# A Helical Minibinder Against the Urease Accessory Protein UreF

The starting design was a 64-residue helical minibinder that could not be placed on its target with any certainty. That target was UreF, a bacterial accessory protein that helps urease mature. All structures and binding effects described here were predicted by computation, and none was measured.

Target sequence: MNDSLFPIGGYSHSYGLETYIQKGIIHDAATAERYLKNKLRYTFLYTDLLAVRIAYDAAASKDLKKLDELEDILEASKVPKEIREASQKLGSRFVKTLMGMKSDWDTEIFHQYLEQRRGKSICHPCAYGVFCACENIEKAEALATFLYAQASAAVTNCVKTIPLSQSAGQKLLFSLYPIFEEILKLVESSGEELLCVSSPGFDLRSIQHEQLYSRLYMS

Starting binder: SPIPFIKSLIRMAKKFLAETEEALKNVESDDYEFAEDLKNFIKVLKPTLELAENDEKYLKELGQ

Modelled complex:
């Protein structure tokens, strides 16, 4: 079993979803839609997605100090030790996979970022943001793709686990489009002071689900 | 219209799928962990691409 971290962000973000389905709290398309809209708009935006934007901008401007500071903030936001260690393993596996995929990955800024973080954590959103900047993927495209991949993976999980029909899953994903535009507008206008502002209200089920995900994919 | 957004996802998913499949073809015979990581990437990339392509088709049929 391996960490299935995806360059477009589709795996690591099913925060509490399976637990809520098991408890019957999420049991149909309407309850799934409500949960996903809230999770994307109020949690995902100010944690992973904002981290992608900050990492992208820092890499594009060759600001290694900013990348180091960003990673330290994200590491600190993972309060339970087990969650923090799982995040470090996910980040390390993601980077290993990206470097194995392409021999030209050793751009100057990506190499310097990895050396700076030697012996420290690397979070998936940060590595994805740096990767996209190094590949000259447009920032708006990188952010939109990361958001869509998260939503798509969550809907796929709903189809399999609630369950939903394929057509209900497609309709569910379509229902999320209106908040995507709002989220992408907000992430571009949000200051770095908003990074992880929801951390005090950290969703424990999201942390527990991320831990389960790590165990399933890392053993 | 969400069409340009979905087209962007399709383009990136196709790019990464092609890169991942090429890497898997070239993986060294004893690097089982890396090969498994690549296979898991493909397991996610393909359904994501299929959903995005279905979304695009549906929206085009609605005149979006």
């Amino acid at each position: 079993m391996n960490d299935s971290l995806f360059p477009i962000g589709g795996y690591s973000h099913s925060y509490g979803l399976e637990t809520y389905i098991q408890k019957g709290i999420i049991h149909d398309a309407a309850t799934a839609e409500r949960y996903l809209k809230n999770k994307l708009r109020y949690t995902f935006l100010y944690t992973d997605l904002l981290a992608v934007r900050i990492a992208y901008d820092a890499a594009a401007s060759k600001d290694l100090k900013k990348l180091d500071e960003l990673e330290d903030i994200l590491e600190a936001s993972k309060v339970p030790k087990e969650i923090r260690e799982a995040s470090q393993k996910l980040g390390s596996r993601f980077v290993k996979t990206l470097m194995g995929m392409k021999s030209d990955w050793d751009t100057e800024i990506f190499h310097q970022y990895l050396e700076q973080r030697r012996g420290k954590s690397i979070c998936h959103p940060c590595a994805y943001g740096v990767f996209c900047a190094c590949e000259n993927i447009e920032k708006a495209e990188a952010l939109a793709t990361f958001l869509y991949a998260q939503a798509s993976a969550a809907v796929t999980n709903c189809v399999k686990t609630i369950p939903l029909s394929q057509s209900a899953g497609q309709k569910l994903l379509f229902s999320l489009y209106p908040i995507f535009e709002e989220i992408l507008k907000l992430v571009e206008s949000s200051g770095e002071e908003l990074l992880c502002v929801s951390s005090p209200g950290f969703d424990l089920r999201s942390i527990q689900h991320e831990q389960l995900y790590s165990r399933l994919y890392m053993s | 219209s969400p069409i340009p957004f979905i087209k962007s996802l399709i383009r990136m998913a196709k790019k990464f799928l092609a890169e991942t499949e090429e890497a898997l073809k070239n993986v060294e015979s004893d690097d089982y962990e890396f090969a498994e990581d690549l296979k898991n990437f493909i397991k996610v990339l393909k359904p994501t691409l299929e959903l995005a392509e279905n979304d695009e088709k549906y929206l085009k049929e609605l005149g979006q």

## 1. Lys15→Arg and Glu19→Lys

Both swaps lay in the binder's first helix, where the old residues had no assignable partners. What the pair did was boost predicted binding greatly, and it was carried forward.

Arg15 formed a salt bridge with target Glu135 and rested against target Ile137, while Lys19 only grazed the surface nearby. Removing a negative charge near that glutamate may have helped, although neither swap was tried alone.

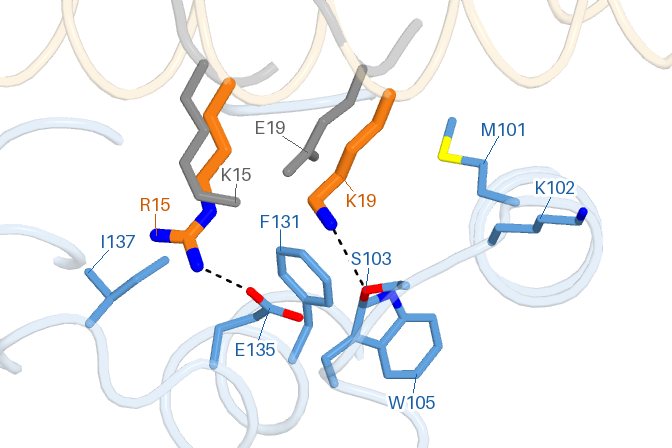
Lys15→Arg and Glu19→Lys near target Met101, Glu135 and Ile137, with old side chains gray, new ones orange and target residues blue. These views use one predicted model apiece and draw its polar contacts as dashes; the description keeps to bonds found in a majority of the models.

## 2. Pro2→Ser and Ala23→Tyr

At opposite ends of the first helix, Pro2 touched target Tyr177 and Ala23 touched target Met101. Making these swaps left the best design so far a much better binder in the prediction.

The variant had no reliable placement. Serine may have given up a nonpolar contact, or tyrosine may have been too bulky for alanine's space.

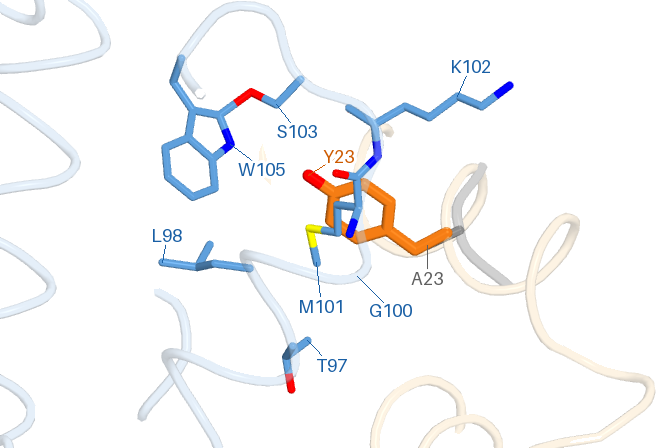
Ala23→Tyr, overlaid on the earlier design's pose, near target Thr97, Gly100 and Met101.

## 3. Arg15→Lys, Phe16→His and Phe41→Leu

Binder Arg15 paired with target Glu135, and Phe16 lay against target Pro7, Ile8 and Phe131. In the second helix, Phe41 met target Phe6, Pro7, Thr97 and Met101. The computed effect on binding was strongly unfavorable.

No dependable arrangement emerged. Trading both phenylalanines for smaller side chains, one polar, plausibly eroded the hydrophobic interface, though losing arginine could also have mattered.

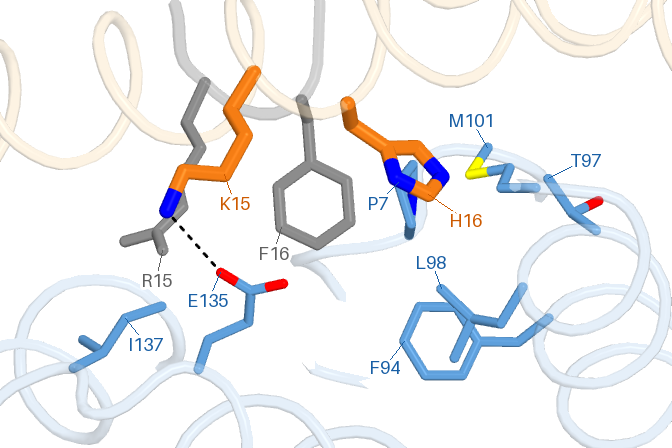
Phe16→His and Arg15→Lys near target Pro7, Phe94, Glu135 and Ile137.

## 4. Thr48→Gly

Thr48, in the binder's second helix, had no consistent target partner. With glycine there, the binder was predicted to hold less tightly.

Gly48 brushed target Leu5, which binder Leu9 now also met. However, Phe41 lost target Met101 and Leu45 lost target Ile8, suggesting that flexible glycine had unsettled this stretch of helix.

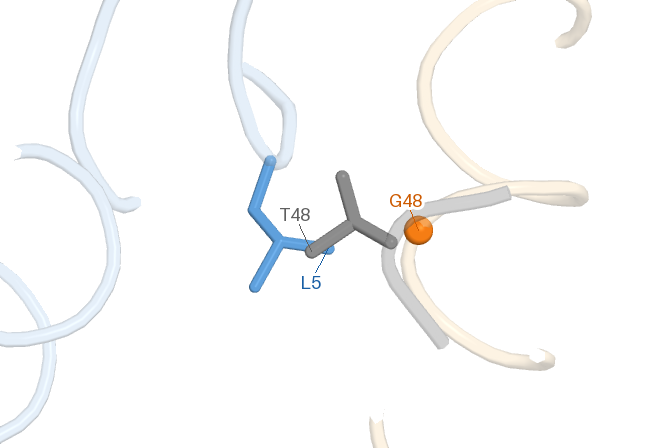
Thr48→Gly beside target Leu5.

## 5. Lys19→Arg

Binder Lys19 lightly touched target Met101, Lys102, Ser103, Phe131 and Glu135. The arginine variant's modelled affinity decreased relative to the best design so far.

Yet Arg19 leaned on target Met101, hydrogen-bonded to target Ser103 and formed a salt bridge with target Glu135. These added contacts did not explain the decline.

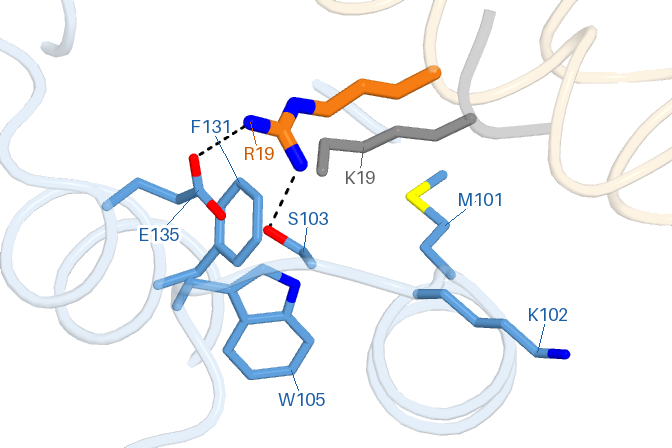
Lys19→Arg near target Met101, Ser103 and Glu135.

## 6. Phe5→Leu and Ala23→Val

In the first helix, Phe5 nestled among target Ala144, Tyr148, Phe180, Glu181 and Leu184, while Ala23 met target Met101. What these swaps did was reduce predicted binding.

Leu5 retained only target Ala144 and Phe180. Val23 added target Gly100, but binder Phe34 lost that contact. Leucine probably underfilled the aromatic ring's site, and valine may have displaced its neighbors.

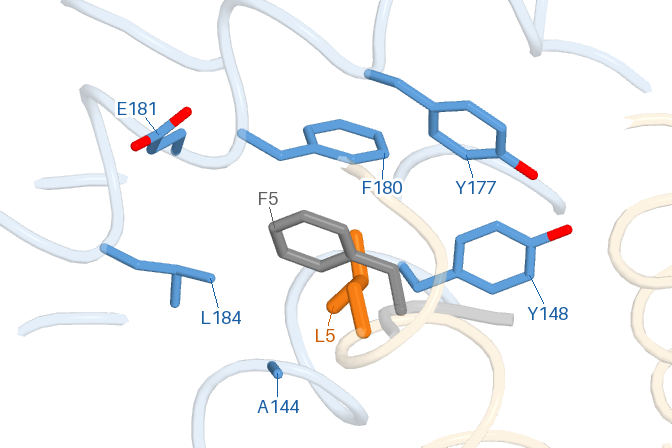
Phe5→Leu among target Ala144, Tyr148, Phe180 and Leu184.

## 7. Ser8→Asn

Ser8, in the first helix, made a backbone hydrogen bond with target Thr145. Once asparagine went in, the best design so far remained the better predicted binder.

Asn8 only skimmed target Glu141, and binder Phe16 and Phe41 each lost a partner. The larger side chain may have prevented the close approach that serine allowed.

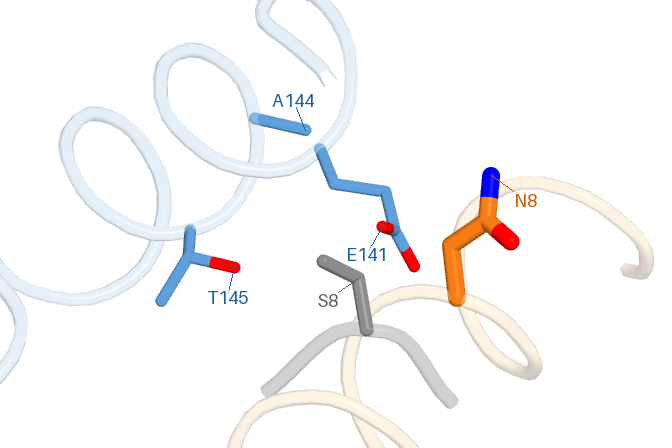
Ser8→Asn near target Glu141, Ala144 and Thr145.

## 8. Ser8→Gln, Glu33→Leu and Tyr58→Ile

Binder Ser8 bonded with target Thr145. In the second helix, Glu33 grazed target Lys96, and Tyr58 lay on target Gln170 and Phe174. For modelled binding, the combination was highly unfavorable.

The variant could not be positioned reliably. Crowding at position 8 was again possible, but could not be separated from the other changes.

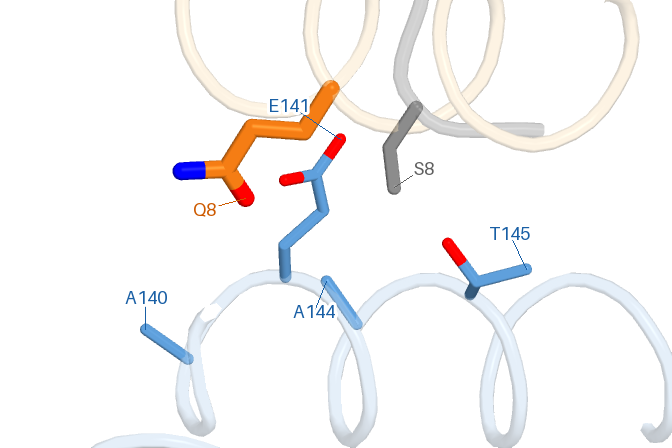
Ser8→Gln near target Ala140, Glu141, Ala144 and Thr145.

## 9. Phe5→Trp, Leu9→Met and Leu45→Met

Binder Phe5 occupied the patch around target Phe180, Leu9 touched target Tyr148, and Leu45 met target Pro7 and Ile8. With these swaps, the binder was expected to bind less tightly.

Trp5 gained target Tyr177 but lost target Glu181 and Leu184. Met9 kept its partner, while Met45 retained only target Ile8. All remained hydrophobic, so shape was the likelier problem.

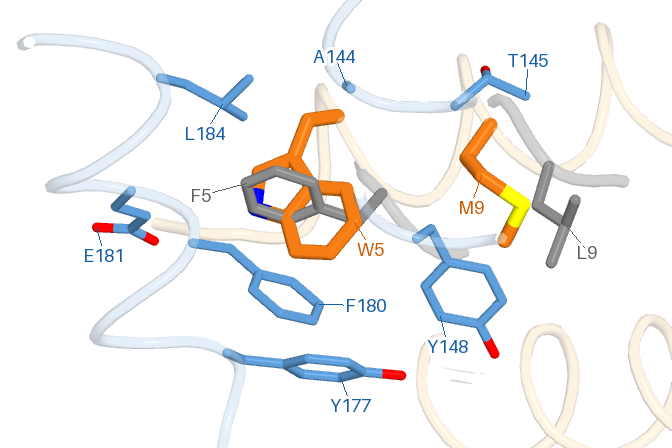
Phe5→Trp and Leu9→Met near target Tyr148, Tyr177 and Phe180.

## 10. Pro2→Val and Tyr58→Val

Near the binder's termini, Pro2 rested on target Tyr177, and Tyr58 on target Gln170 and Phe174. This variant's computed affinity fell below that of the best design so far.

Both valines kept those partners, so the contacts offered no clear explanation.

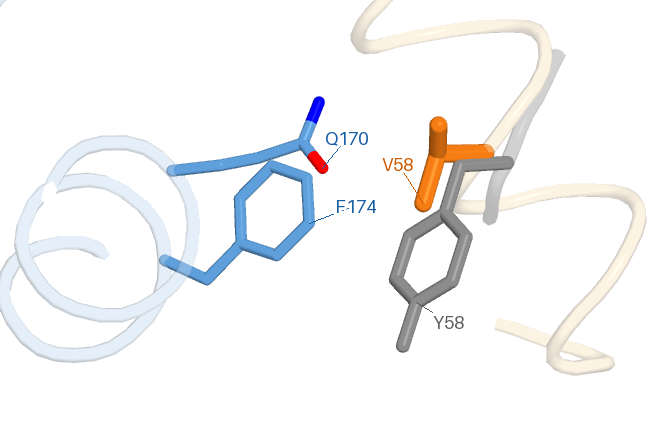
Tyr58→Val beside target Gln170 and Phe174.

## 11. Asp37→Leu

Asp37, in the second helix, formed a salt bridge with target Arg93. What leucine did was raise predicted binding greatly, and the swap was kept.

Leu37 lay against target Arg93 and Lys96. Elsewhere, Leu9 gained target Ile8 and Lys19 gained target Met101, though some other contacts lapsed. Arginine and lysine have long hydrocarbon stems, and covering them may have been worth more than a salt bridge competing with water.

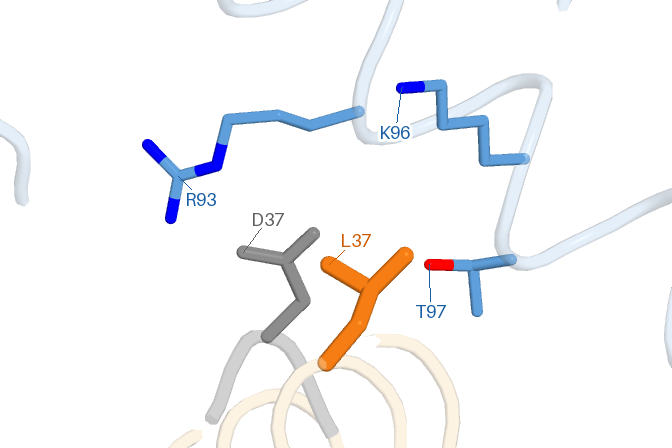
Asp37→Leu near target Arg93, Lys96 and Thr97.

## 12. Thr48→Gly

This swap recurred on the binder now carrying Leu37, where Thr48 still lacked a regular partner. With the swap made, the best design so far was roughly matched in predicted binding, and threonine stayed.

Gly48 grazed target Ser4, while Ile6 lost target Tyr177 and Asp55 lost its hydrogen bond to target Tyr148. Glycine's cost apparently depended on the surrounding design, although the contacts did not show why.

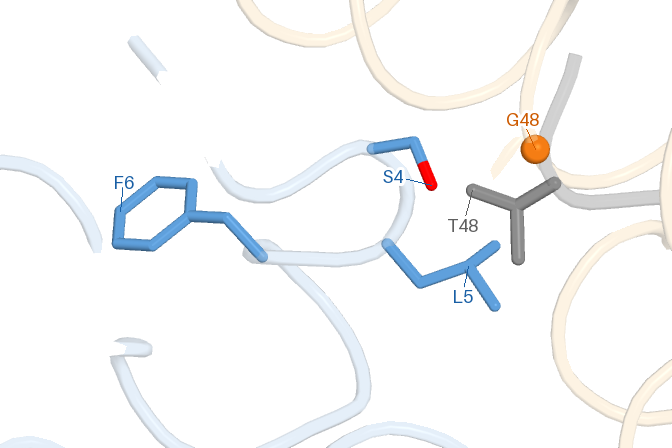
Thr48→Gly near target Ser4, Leu5 and Phe6.

## 13. Val44→Gly and Pro47→Ala

Midway along the second helix, Val44 touched target loop residues Phe6 and Pro7, whereas Pro47 had no lasting contact. The predicted effect on binding was favorable, and both swaps were retained.

The new residues only brushed that loop, but Leu9 gained target Ala149 and Phe16 gained target Tyr128. Removing proline may have regularized the helix, or removing valine may have let the binder settle closer.

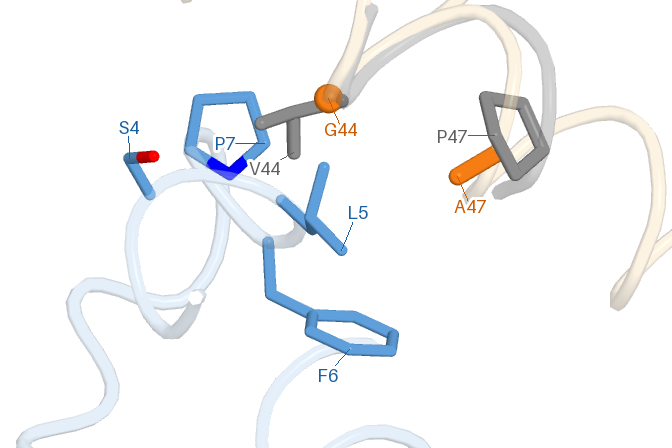
Val44→Gly and Pro47→Ala beside target Ser4, Leu5, Phe6 and Pro7.

## 14. Leu9→Glu

Binder Leu9 sat against target Tyr148 and Ala149. With glutamate there, the modelled binder held on far less tightly.

Glu9 kept only the alanine contact, and hydrogen bonds from Ser8 to target Thr145 and from Asp55 to target Tyr148 disappeared. Burying an unpaired charge against a largely nonpolar surface was the likely penalty.

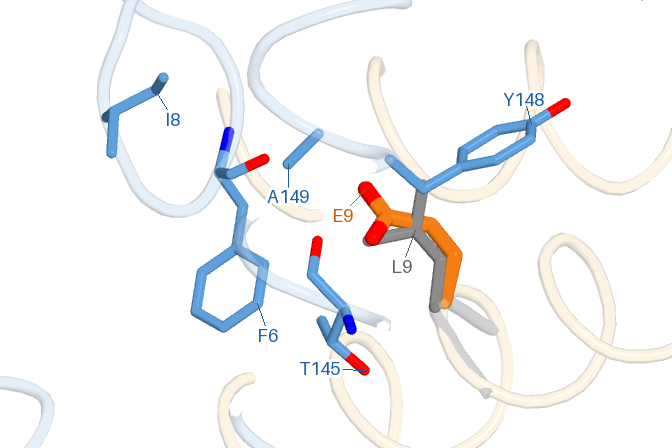
Leu9→Glu near target Thr145, Tyr148 and Ala149.

## 15. Phe34→Leu, Leu51→Asp and Leu59→Val

Along the second helix, Phe34 touched target Gly100, Leu51 target Phe6, and Leu59 target Phe174. The variant's predicted affinity increased over the best design so far, and all three swaps were carried forward.

Asp51 lay against target Tyr148 and Leu173, with a backbone hydrogen bond to that tyrosine and a further hydrogen bond to target Ser152. Leu34 added target Lys96, Val59 kept its partner, and Ser8 switched its bond from target Thr145 to Glu141. A hydroxyl partner may have made aspartate suitable here, but no swap could be credited individually.

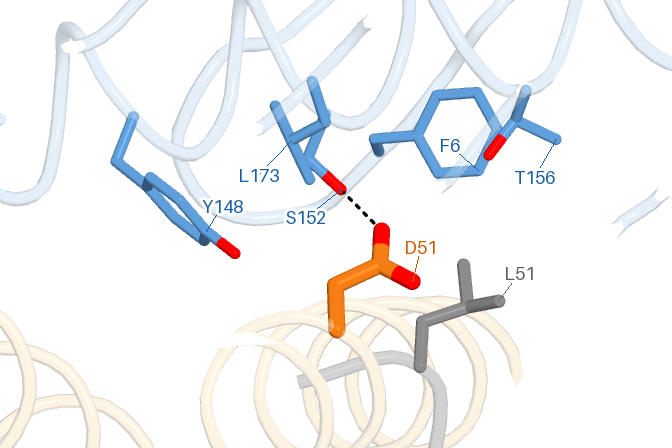
Leu51→Asp near target Phe6, Tyr148, Ser152 and Leu173.

## 16. Leu9→His, Arg11→Tyr and Leu37→Val

Binder Leu9 now met target Ala144, Thr145 and Tyr148. Arg11 formed a salt bridge with target Glu141, and Leu37 covered target Arg93 and Lys96. What the swaps did was cut predicted binding sharply.

His9 touched target Tyr148 and Ala149, Tyr11 met target Glu141 without the charge pairing, and Val37 shifted to target Lys96 and Thr97. Polarity at position 9, the missing salt bridge and valine's shorter reach could each have contributed.

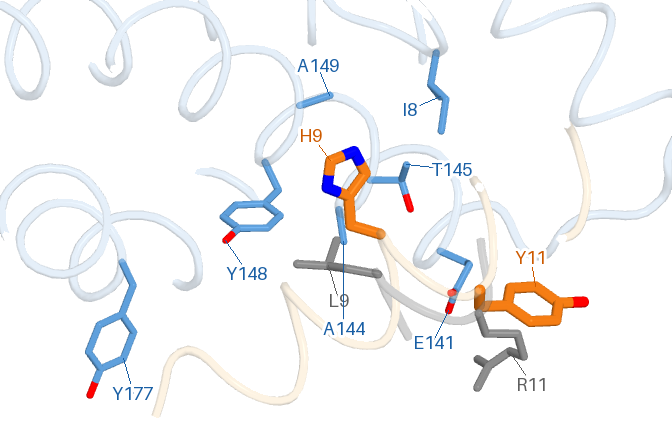
Leu9→His and Arg11→Tyr near target Glu141, Thr145 and Tyr148.

## The resulting design and what UreF favored

Variant 15 was the best overall, with a confidently modelled interface and far better predicted binding than the start. It carried Lys15→Arg, Glu19→Lys, Phe34→Leu, Asp37→Leu, Val44→Gly, Pro47→Ala, Leu51→Asp and Leu59→Val.

Final binder: SPIPFIKSLIRMAKRFLAKTEEALKNVESDDYELAELLKNFIKGLKATLEDAENDEKYVKELGQ

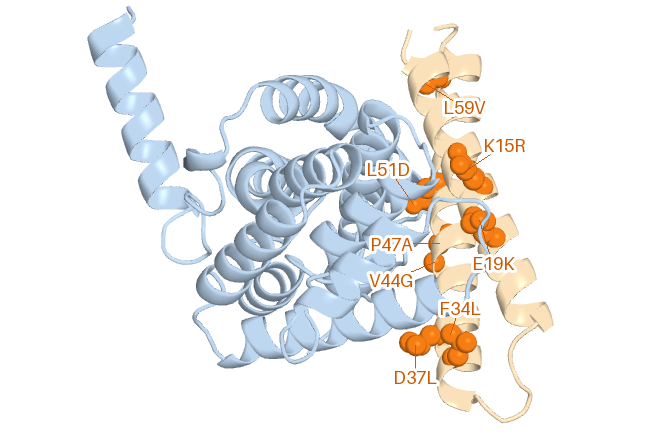
The final complex, with the target pale blue, the binder pale orange and side chains that differ from the start as orange spheres.

The predictions favored closely fitted hydrophobic side chains on both binder helices. Phenylalanines at 5, 16 and 41 lay against target Phe180, Phe131 and Phe94 respectively. Leucine suited position 9 beside target Tyr148, position 45 beside target Ile8, and position 37 across target Arg93 and Lys96.

Around these, the favored design matched polar partners: Arg11 with target Glu141, Arg15 and Lys19 with target Glu135, Asp51 with target Ser152, and Asp55 with target Tyr148 and Tyr177. Small residues were preferred at binder position 8 and, as a pair, at 44 and 47.

The clearest things to avoid in the binder were glutamate at 9, asparagine at 8, arginine at 19 and aspartate at 37, while glycine at 48 brought no benefit. The predictions also disfavored replacing Pro2, Tyr58 or the phenylalanines at 5, 16 and 41, although that evidence came only from combined swaps.